The binder covered a mixed surface of the ribonuclease P protein component from Pseudomonadota: a hydrophobic patch where a helix met neighbouring strands, bordered by lysines and arginines.

Target sequence: MEQTFARRYRLTKTDEFSSVFGFRKAIRGKLLMLHYQPRPESNTEARLGLVVGKKLLKRAVDRNLVKRIVREQFRLRRAALPPVDLVVRLACKPAPLDRKQVADDFVALLDKLQRPRNKRDGQ

The starting design was a 63-residue helical minibinder: NEEVFLRLIYEVMGKADEPSDQALEFLVFLTDYASEKGISIFELTEEEFYRNYPEFMEEWRAQ

Structure prediction before any mutation:
């Protein structure tokens, strides 16, 4: 059920994911990778897409846990984000899967996204 | 199997709404593959992809 995460804050179509990947801007965390693309309209909301693959986490319950953690942290912080499309993907297998580690990793990625840096300022 | 592959290609290339975890994982793999080969996946049809990149199938299956 998607009731708690409205479509206006989500990437919902494959071409939206493809567009972010094609922009080729990413920040690597310990477990997660944050791909991002600025939105052209300055008055739009930040949006989140998630990729948690079966090859890294075979059990659906584990994949859904990672998604839930990232969505919750995004929901808490999205108002402070610029208008950006984000795709967060699990980049390596957790050993073990730790809720706090996932949350801290995502929060650190958002912090890095918002810091002024010459590499990221060009787009 | 070929049926699963065709479904994933269709889902990704057809700009599906609410793609599955497997389709998104496939999209990541496809994007990385296309980048490595210097090709644009946005302009390929399902048929062109299947015909022109048979080694992609083997690499995807081998994961």

All structures and changes in binding described here were computed, and none was measured in the laboratory.

## Round 1: D17E

The first swap lengthened binder loop residue D17, which formed salt bridges with target R7 and K13. Predicted binding was about on par with the start, which was retained. E17 kept only the bridge to R7, suggesting that the link to K13 was dispensable.

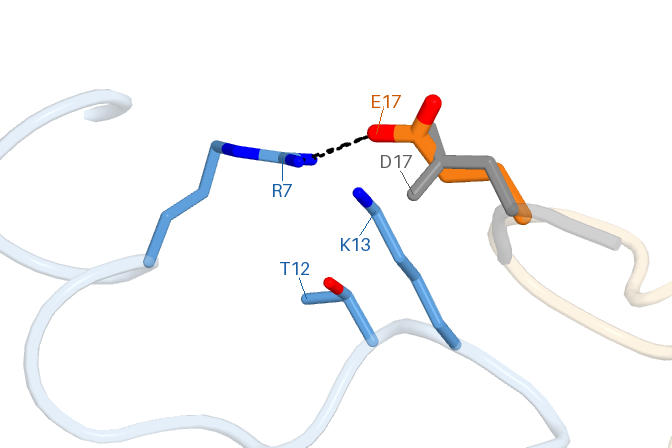
D17E beside target R7, T12 and K13, with the old side chain gray, the new one orange and target residues blue. Throughout, dashed lines are the polar contacts of just the one model drawn; the description keeps to bonds found in a majority of the models.

## Round 2: D21E and I39K

In the binder's second helix, D21 formed salt bridges with target R63 and K67, while loop residue I39 had no stable contact. With D21E and I39K in place, the binder was predicted to outbind the start and became the best design so far. E21 only grazed target V52, K54 and R63, and K39 brushed R24, but the binder's G38 backbone gained a hydrogen bond to R24. Better seating of that loop may have helped, although neither swap was tested alone.

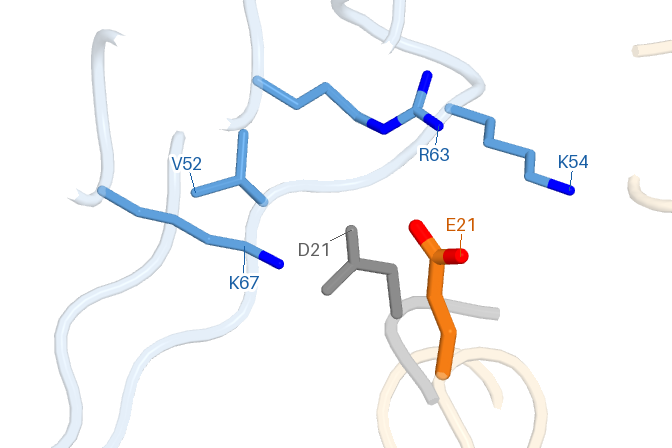
D21E with target V52, K54, R63 and K67.

## Round 3: Q63Y

The binder's last residue, Q63, rested against target K54 and K55. When modelled, Q63Y left binding essentially unaffected and was not kept. Tyrosine lay against target K55 and K58, apparently exchanging one lysine contact for a comparable one.

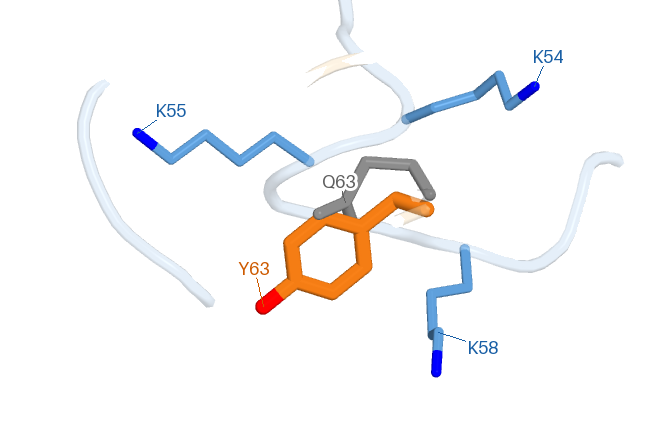
Q63Y near target K54, K55 and K58.

## Round 4: T31V and K39I

Binder T31 sat against target F21, and K39 lightly touched target R24. The computed verdict on T31V with K39I was worsened binding. V31 still met F21 and I39 still brushed R24, but the hydrogen bond from binder G38 disappeared. This was consistent with lysine helping to position the loop, though the valine could also have been responsible.

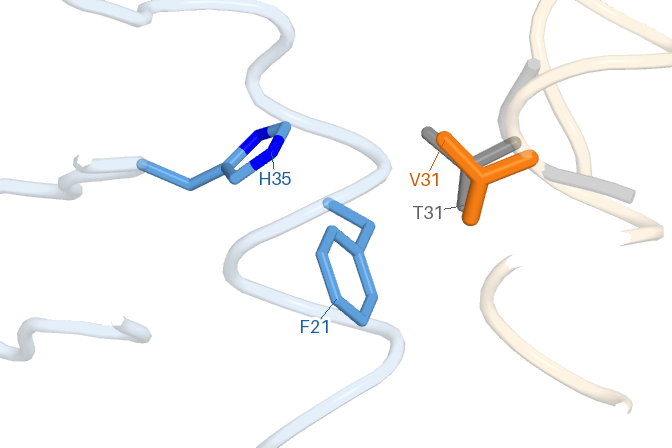
T31V beside target F21 and H35.

## Round 5: V12S and W60Y

V12, in the binder's first helix, grazed target T14, and W60, in its third, leaned on target K54. For V12S with W60Y, the prediction was a loss of affinity. S12 remained marginal, Y60 made no lasting contact, and binder E59 lost its salt bridge to target K55. The smaller ring may have loosened the third helix, or serine may have weakened the first.

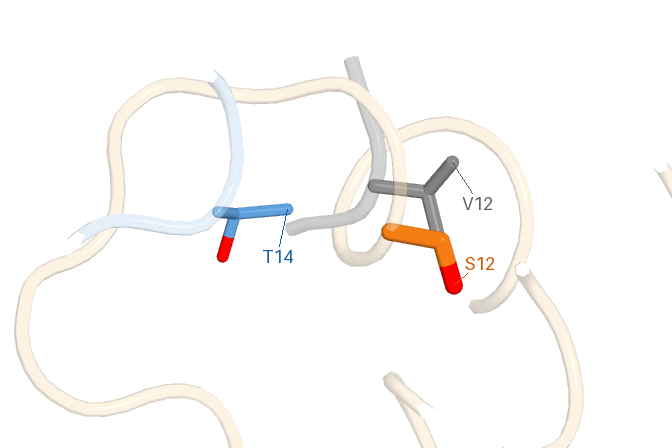
V12S next to target T14.

## Round 6: S40M and E59P

Binder loop residue S40 skimmed target G22 and R24, while E59 paired with target K55. The S40M and E59P variant showed greatly reduced predicted binding. M40 settled against G22 and R24, but neighbouring binder residues lost contacts with R24 and S18, and P59 formed no salt bridge. Proline probably disturbed the third helix, and methionine may have crowded the loop.

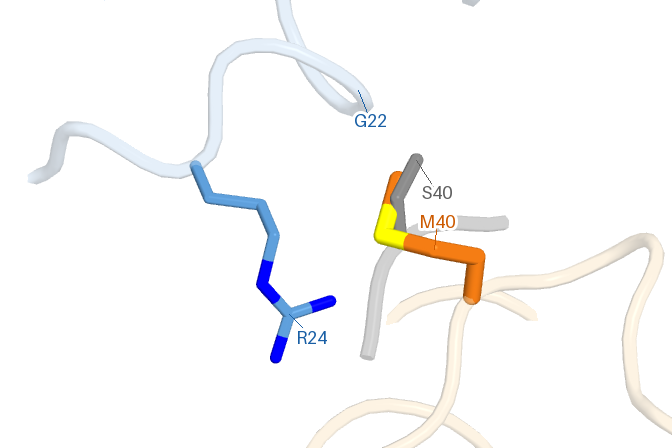
S40M with target G22 and R24.

## Round 7: L27M

L27, in the binder's second helix, lay against target F21. Predicted binding of the L27M variant was far stronger, making it the best design so far. Methionine reached target T14 and S18 as well as F21. Binder F5 also gained contact with S18, and L6 with T14 and D15, while binder E11, K15 and A16 lost contacts. The flexible, unbranched side chain probably fitted the target helix better and let the binder's first helix settle alongside it.

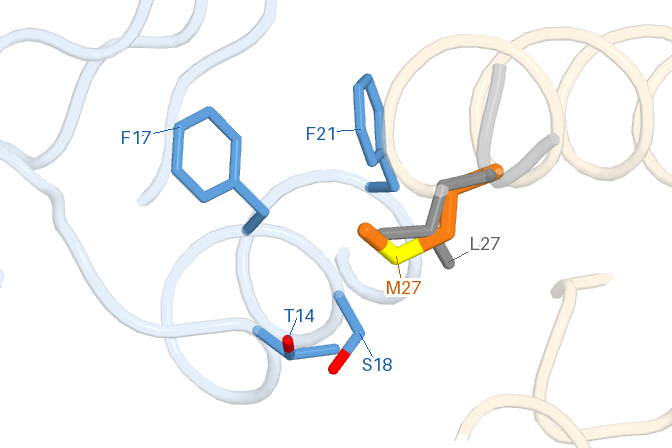
L27M among target T14, F17, S18 and F21.

## Round 8: E21R and E25G

Binder E21 now formed a salt bridge with target K67, and E25 rested on target G53. With E21R and E25G in place, the binder was predicted to fall far short of the best design so far. It could not be placed reliably on the target, so its contacts were unknown. Charge repulsion and a helix destabilized by glycine were both plausible causes.

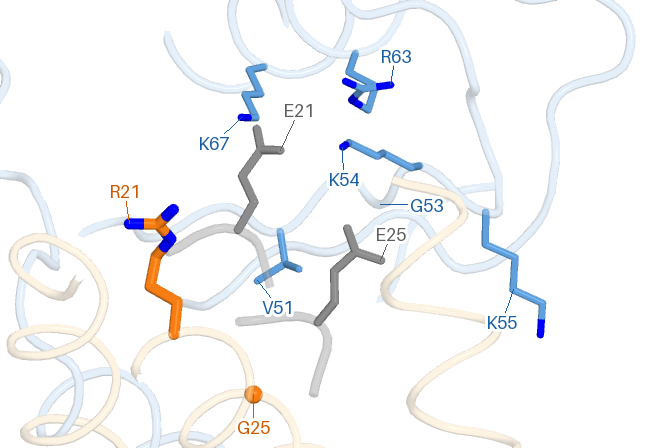
E25G and E21R laid onto the earlier design's pose, near target G53, K54, R63 and K67.

## Round 9: L6V and S40Q

Binder L6 touched target T14 and D15, while S40 touched target R24 and hydrogen-bonded to the G22 backbone. Modelled together, L6V and S40Q impaired binding. V6 retained only D15, and Q40 only R24. Valine may have been too short to span both partners, and glutamine too long for serine's hydrogen bond.

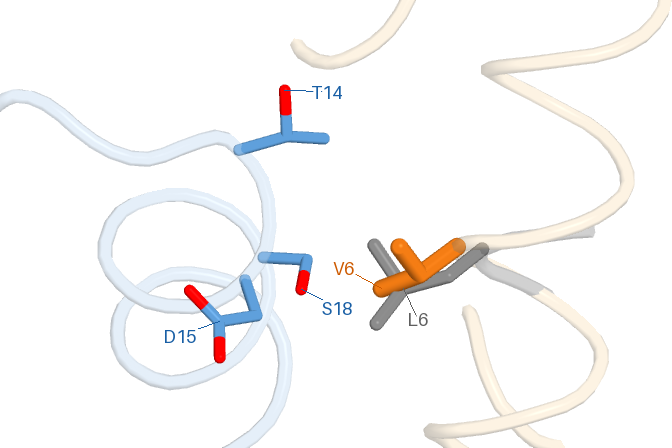
L6V beside target T14, D15 and S18.

## Round 10: M27Q and G38R

Binder M27 contacted target T14, S18 and F21, and the G38 backbone bonded to target R24. For M27Q with G38R, the computed verdict was much worse binding. Q27 kept F21 and hydrogen-bonded to T14 and S18, but R38 had no steady partner, and the binder shifted, losing its F5 and L6 contacts. Polar bonds may have been a poor substitute for methionine's packing, or the loop may have needed glycine's flexibility.

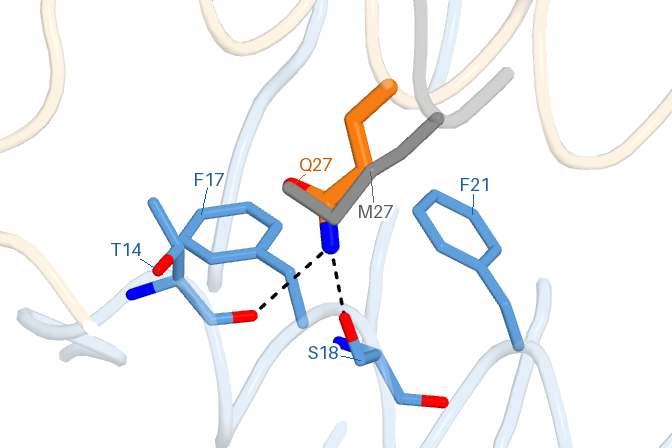
M27Q among target T14, F17, S18 and F21.

## Round 11: L24F

L24, in the binder's second helix, nestled against target F17 and V51. The predicted outcome of L24F was lower affinity. Phenylalanine kept both partners, but nearby binder E18 and P19 lost their packing against target T12 and F17, respectively. The larger ring probably crowded a site that leucine already filled.

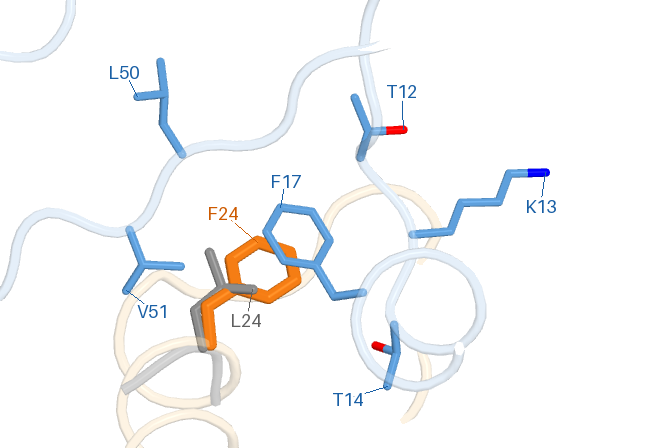
L24F with target residues including F17, L50 and V51.

## Round 12: F5H and Y10Q

On the binder's first helix, F5 met target S18 and Y10 met target T14. The F5H and Y10Q variant showed reduced binding in the prediction. H5 scarcely reached S18, and Q10 had no stable contact, suggesting that one or both positions benefited from a large aromatic side chain.

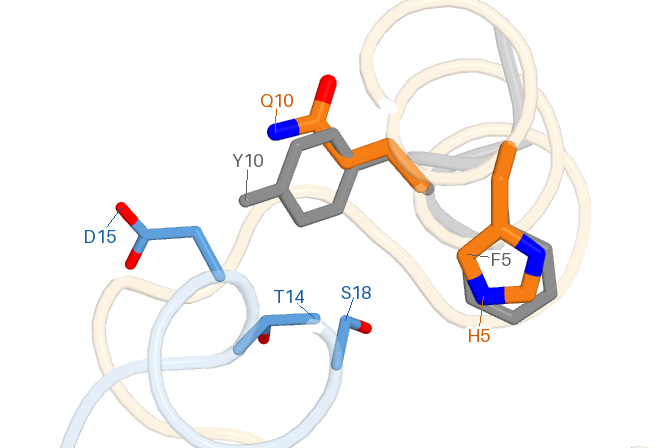
F5H and Y10Q near target T14, D15 and S18.

## Round 13: G38Y and F42Y

Binder G38 bonded through its backbone to target R24, and F42, in the same loop, covered target S18, S19 and G22. With G38Y and F42Y, computed binding was far weaker than for the best design so far. Y38 lost R24, and Y42 kept only G22, adding a hydrogen bond to its backbone. Losing glycine may again have distorted the loop, though the added hydroxyl at position 42 could also have displaced that ring.

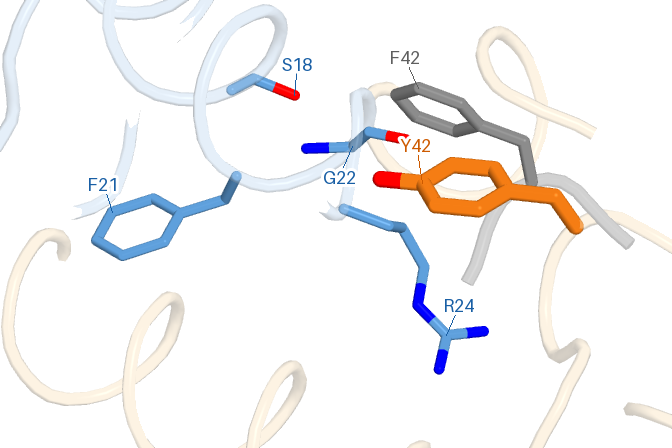
F42Y near target S18, F21, G22 and R24, with the old binder laid onto the new pose.

## Round 14: P19D and E25S

Binder loop residue P19 lay against target K13, T14 and F17, and E25 against target G53. Carrying P19D and E25S, the binder was predicted to underperform by a wide margin. Neither new residue held a contact. The cost probably came from losing proline's rigid, nonpolar ring, glutamate's reach, or both.

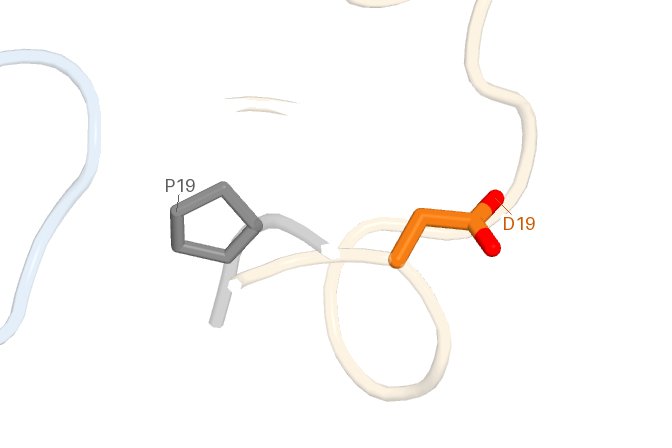
P19D, with the old binder laid onto the new pose and no target residue close enough to draw.

## Round 15: Q22K

Q22, in the binder's second helix, had no persistent contact with the target. When modelled, Q22K severely impaired binding. Lysine made no steady contact either, yet binder F5 and L6 lost theirs, while binder residues 14 to 16 engaged target T14 and D15. Local contacts did not explain this, although longer-range repulsion from the basic target was a possibility.

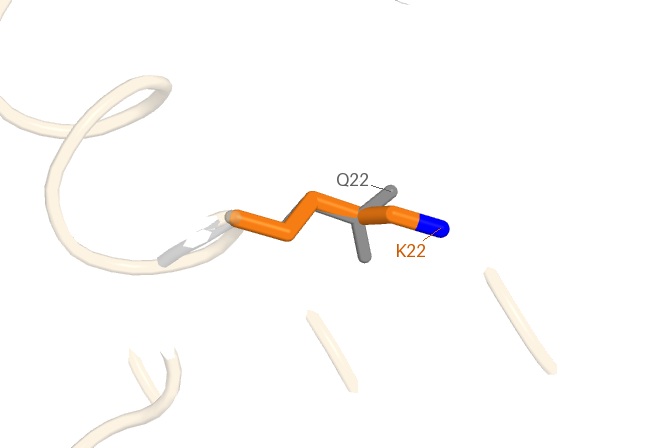
Q22K, with no target residue near enough to draw.

## Round 16: V28L

V28, in the binder's second helix, touched target F21, V51 and R89. Computed binding held roughly steady with V28L, which was not adopted. Leucine kept the same partners, suggesting room for a slightly larger aliphatic side chain.

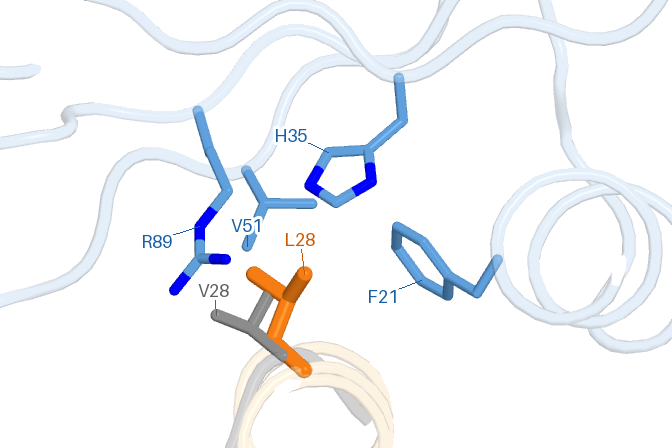
V28L among target F21, H35, V51 and R89.

## The resulting design

The best design overall came from round 7 and carried D21E, L27M and I39K. It had a confidently modelled interface and was predicted to bind far better than the start.

Final sequence: NEEVFLRLIYEVMGKADEPSEQALEFMVFLTDYASEKGKSIFELTEEEFYRNYPEFMEEWRAQ

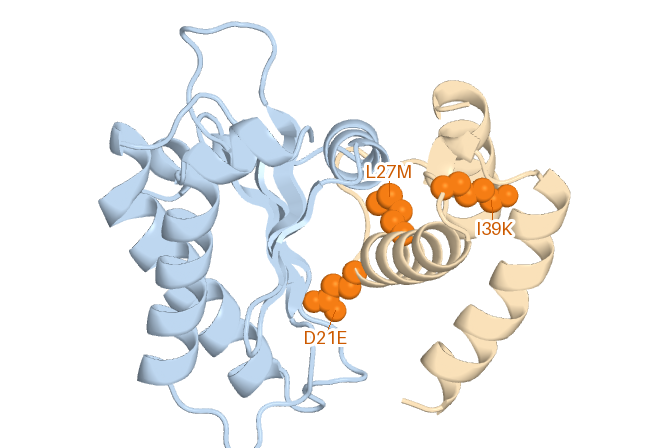
The whole final complex, with the target pale blue, the binder pale orange and the side chains changed by D21E, L27M and I39K as orange spheres.

The predictions favored a nonpolar centre, with binder P19, L24, M27 and V28 covering target T14, F17, F21 and V51. Single swaps gave the clearest guidance: methionine over leucine at 27, leucine over phenylalanine at 24, and either valine or leucine at 28. Paired swaps suggested, less firmly, keeping the binder's large F5, L6 and Y10 against the target helix, and its G38, K39, S40 and F42 along the target stretch from S18 to R24.

At the rim, the favored design set acidic binder residues E18, E21, D32 and E59 against target R10, K67, R89 and K55, respectively. The predictions argued against lysine at binder position 22 and, with the uncertainty of paired swaps, against arginine at 21, a shortened side chain at 25, bulky replacements for G38, and proline in the third helix.